Single substitutions in a minibinder against an integrase SAM-like domain

The starting design was a 73-residue minibinder with three helices, modelled against an integrase SAM-like N-terminal domain-containing protein from the Terrabacteria group (possibly just one domain of it). Its first two helices lay mainly against target helices, while its third helix and flanking loops also reached the target's loops. All structures and binding outcomes here are computational estimates, and none was measured.

Target sequence: MDLEQLYRKWLVNWQPKHANVNFKKNSWQETTLLAYMNVIKNVVNDLKIEDPSIKQNLFDYSDPKKYTIAYHKIINHSNFKSLQYYPLAKKSLKRYLDFLYDLK

Starting design: DSPEERARKRRLVRIALRAALLGRRILEEFGGLLSPEAIERTRALIRAAFGIMAKYAKYSDNPNDAYQLDEDQ

The two are predicted to dock like this:
Amino acid sequence: MDLEQLYRKWLVNWQPKHANVNFKKNSWQETTLLAYMNVIKNVVNDLKIEDPSIKQNLFDYSDPKKYTIAYHKIINHSNFKSLQYYPLAKKSLKRYLDFLYDLK
Amino acid sequence: DSPEERARKRRLVRIALRAALLGRRILEEFGGLLSPEAIERTRALIRAAFGIMAKYAKYSDNPNDAYQLDEDQ
């Protein structure tokens, strides 16, 4: 099964832990889903990370423990907060971590 | 924000959403015909569009965008 498509499906059903937030279930804008998926595919390239221990396409991570190591290196990268889409990147990367743990 | 400023920010978000969709479609359908420089310019457009979407998330037509795109959500 393609992890990119599974992540998309998982995101559609994602809900915040607190029901009292202003969140309407199953009301995703397609472009927002695209943005979340684009982060996972492209953030390593967008940061110009050349570390061979980090996969270029994060959808190639299926093991949540291995992804966690890369995740921390990415979010602590000196240019991470300089990404034009920084808040989106932070959210998407964390949700991919949660997604991988939910697959277990 | 004034009503005029809110309207301007909503237009920016709408334009950014359309630009992101266009950029993705260009890469998917025509990426093999583009120079490396054109590919990078298209990727830069997409990154900028996502930045606008995140910055002005609360002005989106979709109420969940303020929640899904804001750092604190």

On the binder's first helix, L17 rested on target Q29 and T31, and R24 on target L34. On the second, R47 formed a salt bridge with target D46, F50 lay against target A35, N38 and L88, and M53 met target T31. The binder stretch from N62 to E71 added a mix of packing and polar contacts. Each round changed the working design, meaning the best so far, and was compared with it.

Round 1 tried A20->F on the first helix, where alanine had no consistent contact with the target. The variant ranked lower and was dropped. It could not be placed reliably on the target, so there were no new contacts to explain the result.

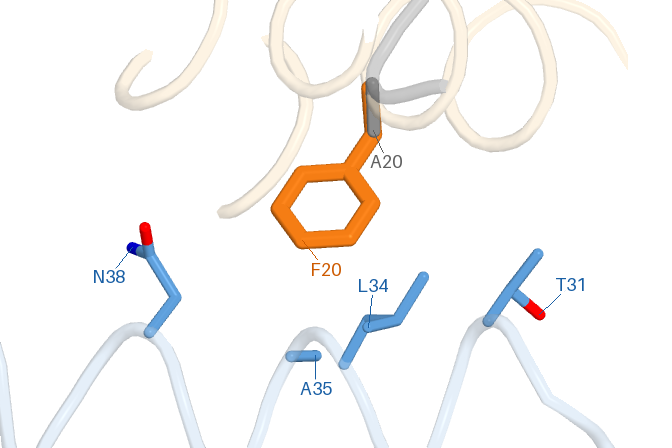
Binder A20->F near target T31, L34, A35 and N38, with the old side chain gray, the new one orange and target residues blue. Here and below, any dashes link polar atoms that lie close in one sampled model; the text counts only contacts that most of the models share.

Round 2 made D70->S in the loop after the third helix, where the aspartate's backbone hydrogen-bonded to target K91. This was a better predicted binder and became the working design. Serine kept the backbone bond, while binder L69 gained packing against target L88, and binder E71 both packed against and hydrogen-bonded to target Y86. A small, uncharged polar side chain may have let its neighbours settle more closely.

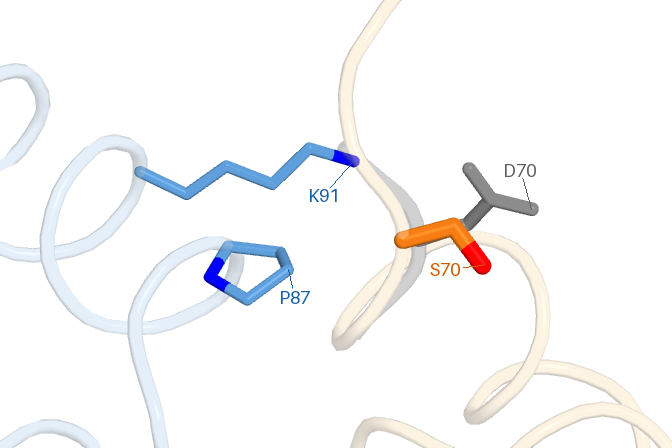
Binder D70->S beside target P87 and K91.

Round 3 tested N62->D in the loop before the third helix, where asparagine lay against target Q29. The design ranked far lower, and N62 stayed. No dependable binding arrangement emerged. Aspartate has nearly the shape of asparagine, so the likely cost was its negative charge or the loss of the amide's hydrogen-bond donor.

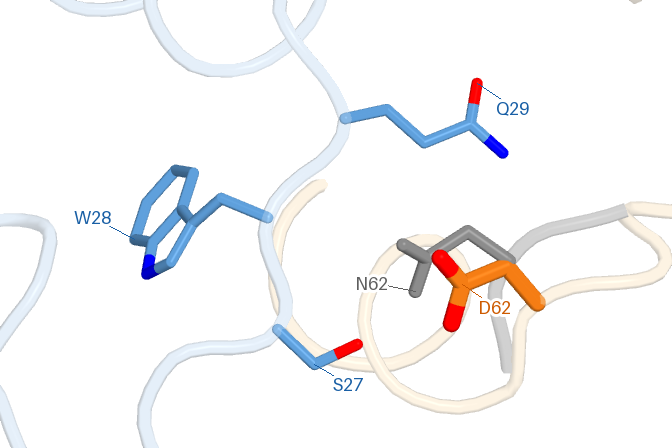
Binder N62->D with target S27, W28 and Q29.

In round 4, Y67->E replaced a third-helix tyrosine whose ring rested on target W14, P16 and F23 and whose backbone bonded to target K91. The modelled interaction got weaker, so tyrosine was retained. Glutamate kept the backbone bond and added a hydrogen bond to target N20, and binder Q68 picked up target W14. These gains apparently could not replace a ring covering a hydrophobic patch.

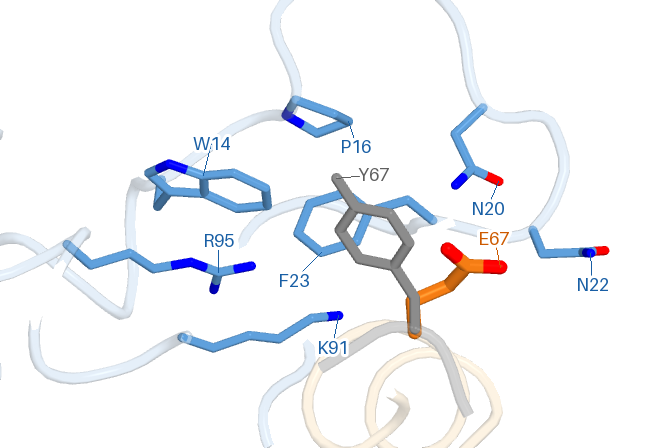
Binder Y67->E among target W14, P16, N20, F23 and K91.

Round 5 introduced E71->M in the tail loop, where glutamate packed against target Y86 and hydrogen-bonded to it. The result was a poorer predicted binder and was set aside. Methionine touched target Y86 and P87, and binder D65 gained contact with target Q29, but the hydrogen bond to target Y86 disappeared. That polar interaction probably mattered more than the extra packing.

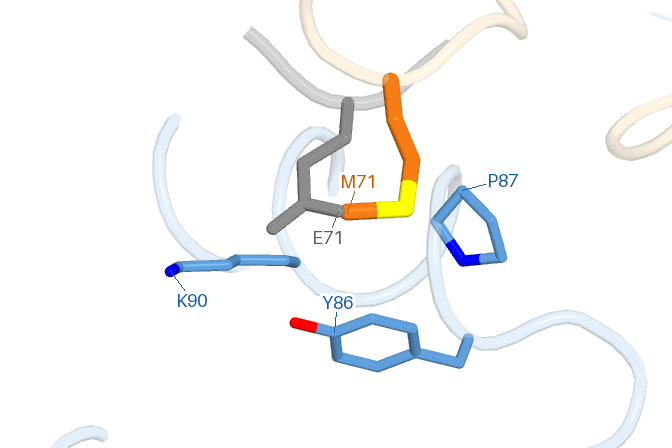
Binder E71->M near target Y86, P87 and K90.

Round 6 tried A54->V on the second helix, where alanine only grazed target P87 and L88. The substitution was predicted to stabilize the complex, and the working design now carried D70->S + A54->V. Valine packed against target Y85, P87 and L88, and binder M53 also reached target T32. Its additional methyl groups plausibly filled hydrophobic space that alanine had left open.

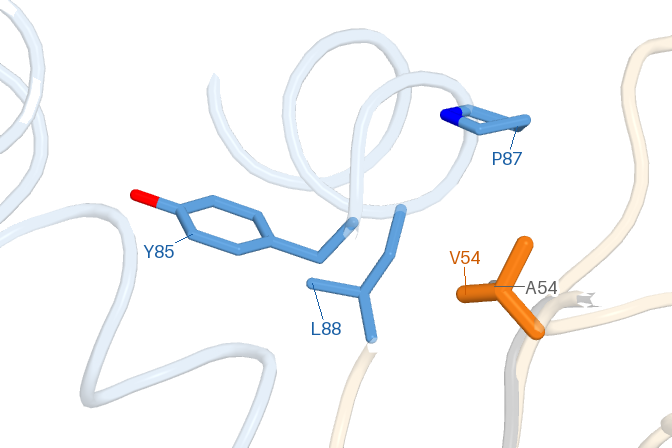
Binder A54->V facing target Y85, P87 and L88.

Round 7 returned to the tail with S70->L, replacing the serine whose backbone bonded to target K91. It ranked much lower, and serine remained. The model offered no trustworthy placement of this variant. Aspartate and serine had both bonded through the backbone, so a bulky hydrophobic side chain may have disturbed the loop shape that presented it.

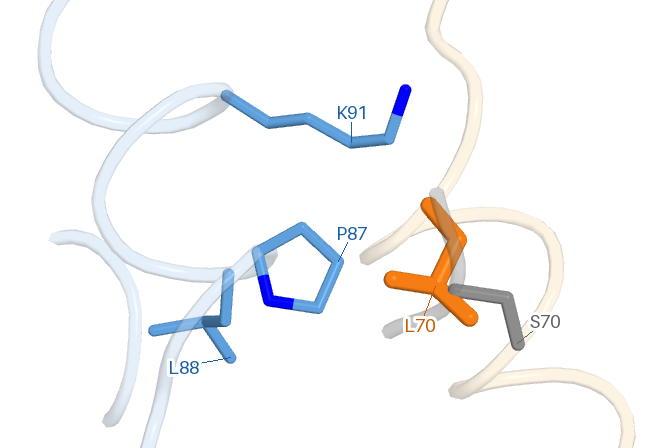
Binder S70->L alongside target P87, L88 and K91.

Round 8 made F50->L on the second helix, where phenylalanine now lay against target A35 and N38. The modelled interaction became much weaker, and the change was discarded. Leucine touched target A35, Y85 and L88 but not N38. Despite new hydrogen bonds from the third helix, binder L17 and N62 lost target Q29, and binder M53 lost target T31. A broad, flat ring may be needed to seat the helices.

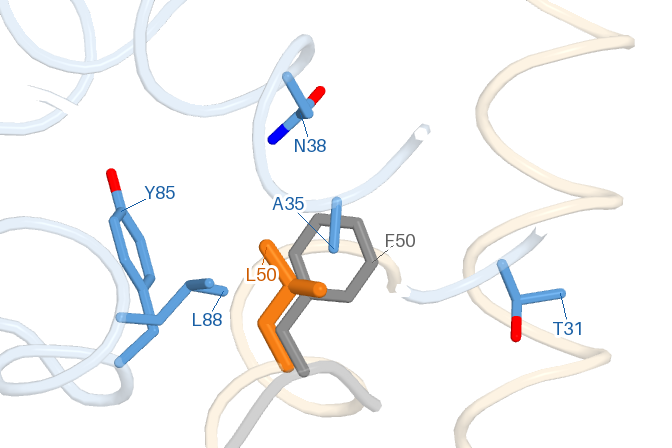
Binder F50->L amid target T31, A35, N38, Y85 and L88.

Round 9 tested R43->K, also on the second helix, where arginine had no lasting target contact. This gave a far poorer predicted binder, so arginine stayed. Lysine brushed target N42, and binder M53 lost its contact with target T32. The charge was unchanged, and these small differences do not explain so large a drop.

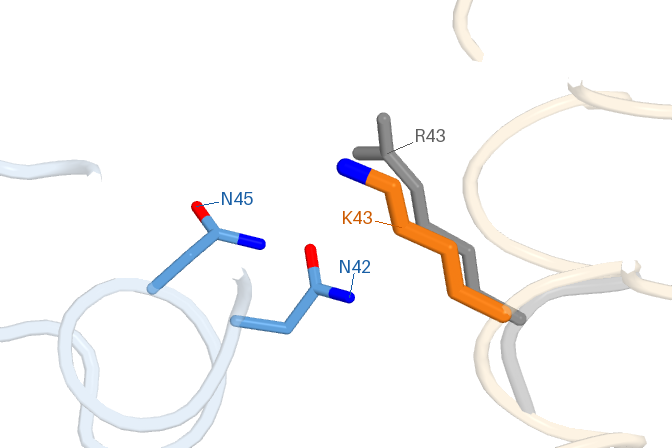
Binder R43->K near target N42 and N45.

Round 10 applied A20->F to the updated working design, in which the first-helix alanine lightly touched target T31. The ranking was essentially unchanged, and the substitution was not carried forward. Phenylalanine packed against target L34, A35 and N38, and other contacts appeared, including binder L21 with target T31. However, binder L17 lost target Q29 and T31, and binder M53 lost target T31. Gains and losses seem to have cancelled, and the contrast with round 1 suggests that a substitution's effect depends on the surrounding sequence.

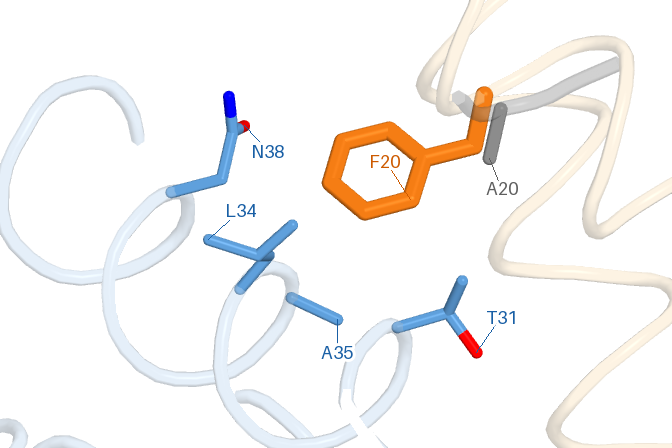
Binder A20->F with target T31, L34, A35 and N38.

In round 11, N64->A replaced a third-helix asparagine that packed against target F23 and K24 and hydrogen-bonded to the backbone of target K24 and S27. It was predicted to destabilize the complex substantially and was dropped. Alanine touched only target S27, while binder R24 lost target L34 and binder M53 lost target T32. A methyl group cannot form hydrogen bonds, which probably loosened the hold on this target loop.

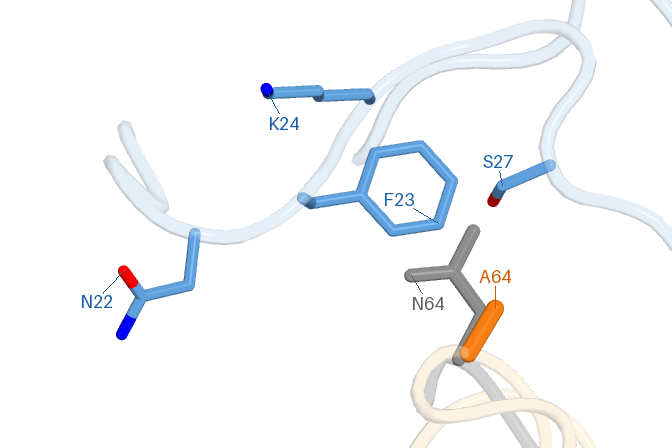
Binder N64->A beside target N22, F23, K24 and S27.

Round 12 tried E71->L, again replacing the tail glutamate that lay against and hydrogen-bonded to target Y86. The variant ranked far below the working design and was not kept. Its position on the target was too uncertain to assign contacts. Like methionine, leucine lacks the carboxylate, consistent with a preference for a good hydrogen-bond acceptor here.

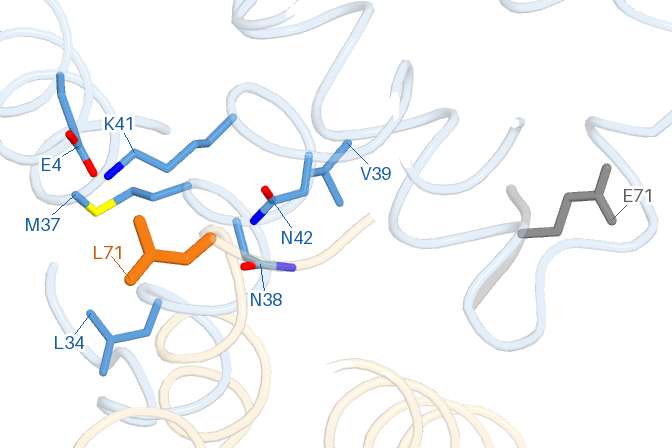
Binder E71->L, overlaid on the earlier design's pose, with target L34, M37, N38, K41 and N42 among the residues drawn.

Round 13 repeated Y67->E on the third helix, where tyrosine now covered target V21 as well as W14, P16 and F23, with its backbone bonded to target K91. This time the modelled interaction was far weaker, and tyrosine again stayed. Glutamate retained only the packing on target F23 and the backbone bond, though binder L21 and F50 gained contacts elsewhere. Both attempts suggest that a charged side chain suits this nonpolar patch poorly.

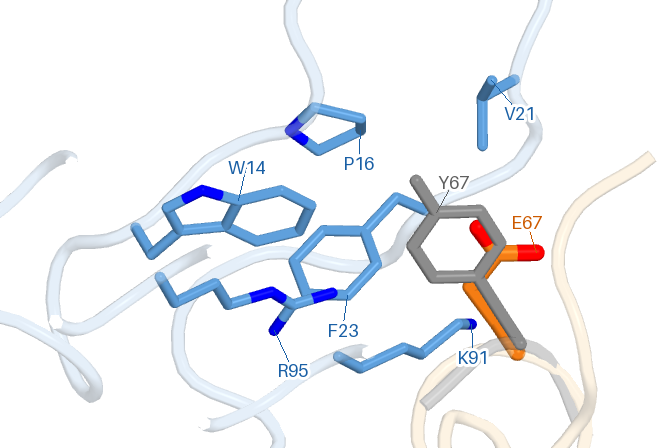
Binder Y67->E with target W14, P16, V21, F23 and K91.

Round 14 made N62->S, where the loop asparagine rested on target Q29 and, in this working design, hydrogen-bonded to the backbone of target S27. A much poorer predicted binder resulted, and N62 was kept. Serine only skimmed those target residues. Hydrogen bonds from binder N64 and D65 rearranged, and binder L17 lost target Q29. Serine was probably too short, which together with the aspartate result points to a need for both asparagine's reach and its neutral amide.

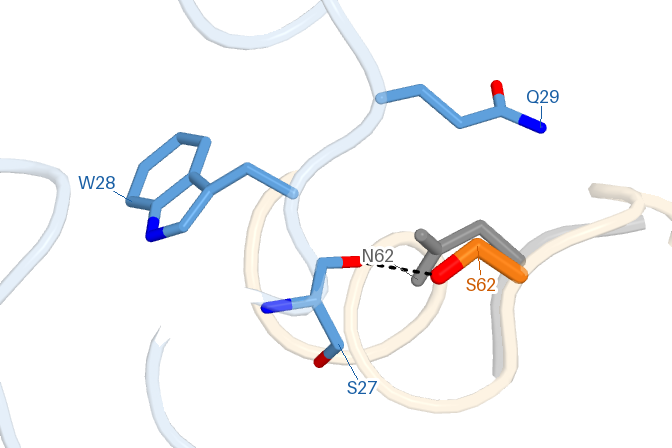
Binder N62->S next to target S27, W28 and Q29.

Round 15 tested R47->F on the second helix, where arginine packed against target D46 and Y85 and formed a salt bridge with that aspartate. The design ranked much lower and was discarded. Phenylalanine spread across target D46, L83, Q84 and Y85, and further contacts formed elsewhere, but the salt bridge was gone. Broader packing apparently did not compensate for leaving the target's carboxylate without its positive partner.

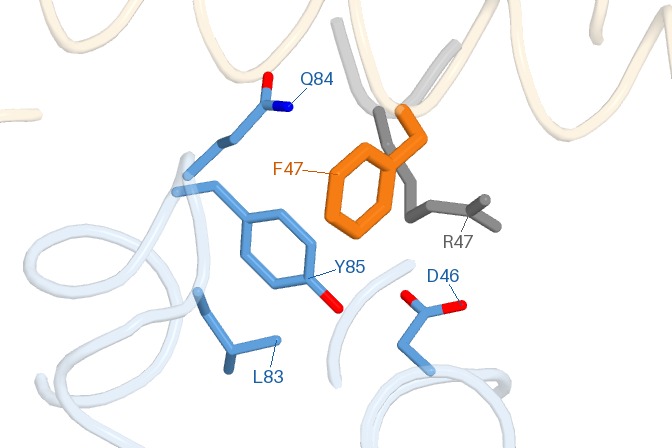
Binder R47->F facing target D46, L83, Q84 and Y85.

Round 16 tried R47->H, replacing the same arginine and its contacts with target D46 and Y85. This too was predicted to destabilize the complex greatly, so arginine remained. Histidine packed against target L83, Q84 and Y85 and hydrogen-bonded to the target Q84 backbone, but no longer met target D46. A salt bridge appeared between binder E40 and target K48, while binder L17 and M53 lost contacts. Being shorter and mostly neutral, histidine likely could not reproduce arginine's charge pairing.

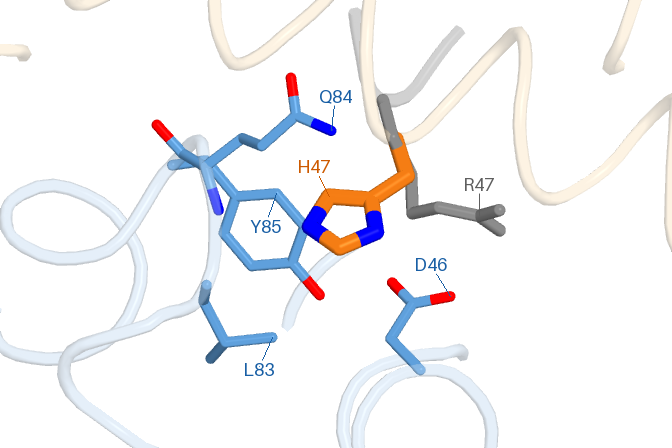
Binder R47->H near target D46, L83, Q84 and Y85.

Round 17 introduced F50->N in place of the second-helix ring resting on target A35 and N38. It was a far poorer predicted binder and was set aside. No reliable complex was obtained. As with leucine, losing the aromatic surface is a plausible cause, here perhaps compounded by the cost of burying a polar amide.

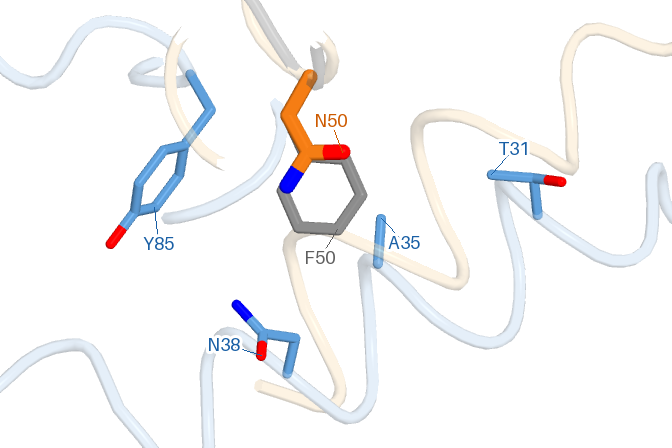
Binder F50->N, superimposed on the earlier design's pose, with target T31, A35, N38 and Y85.

In round 18, N64->F replaced the third-helix asparagine that touched target F23 and K24 and bonded to the target backbone at K24 and S27. The modelled interaction weakened, and asparagine was retained. Phenylalanine packed against target W14, F23, N26, S27 and W28 without those hydrogen bonds. Binder D65 gained contacts, but binder L17 and N62 lost target Q29, and binder Y67 lost target P16. The wider packing may explain why this cost less than alanine, though neither replaced the amide's bonds.

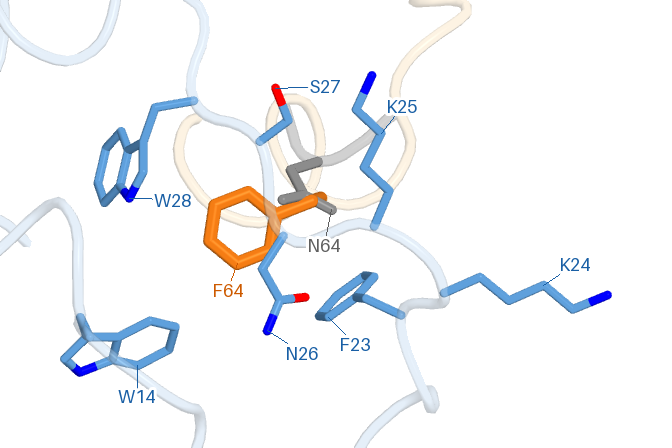
Binder N64->F among target W14, F23, K24, N26, S27 and W28.

Round 19 made F50->Y, adding a hydroxyl to the second-helix ring that lay against target A35 and N38. The variant ranked higher and became the working design. Tyrosine kept those contacts and also reached target Y85 and L88, although binder M53 lost target T32. Leucine had also reached that pair while giving up target N38, so the benefit probably came from an aromatic side chain spanning the whole patch. No hydrogen bond from the hydroxyl to the target was seen.

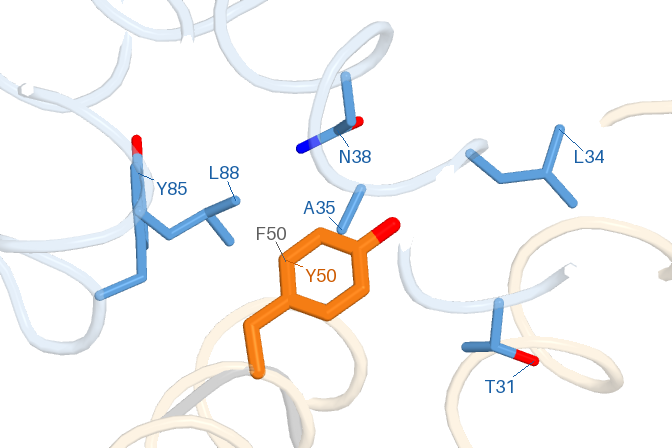
Binder F50->Y amid target A35, N38, Y85 and L88.

The best design overall carried F50->Y + A54->V + D70->S. It ranked far higher than the start, and its interface was predicted with confidence.

Final design: DSPEERARKRRLVRIALRAALLGRRILEEFGGLLSPEAIERTRALIRAAYGIMVKYAKYSDNPNDAYQLSEDQ

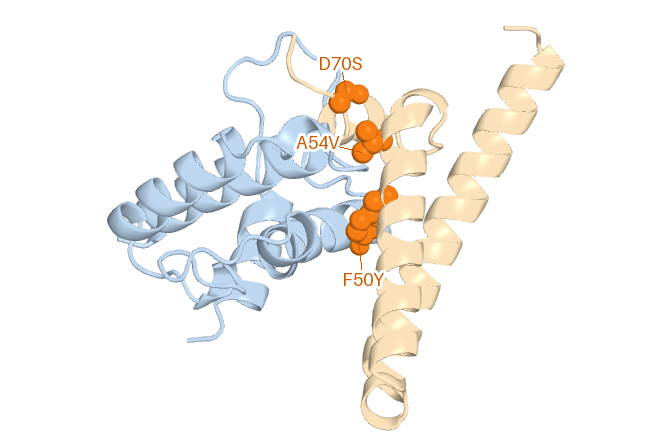
The whole final complex, with the target pale blue, the binder pale orange and the side chains of F50->Y + A54->V + D70->S as orange spheres.

For this target, the predictions favor a second helix with an aromatic residue at binder position 50, preferably tyrosine, spanning target A35, N38, Y85 and L88. Beside it, they favor a compact hydrophobic valine at 54 against target Y85 and P87, and arginine at 47 paired with target D46. Arginine was also preferred to lysine at binder position 43, for unclear reasons.

Around the third helix, they favor asparagines at binder positions 62 and 64 along the target loop from F23 to Q29, and tyrosine at 67 over target W14, P16, V21 and F23. The binder's tail did best with a small polar serine at 70, its backbone bonded to target K91, and glutamate at 71, which met target Y86 and K90 in the final model. Binder L17, R24, M53, D65, Q68, L69 and D72 also made contacts but were never varied.

The predictions argue against removing the binder's rings at 50 and 67, putting a negative charge at 62 or hydrophobic bulk at 70, and trading the polar interactions at 47, 64 or 71 for more packing. Added packing was favored where the position kept the partners it already had.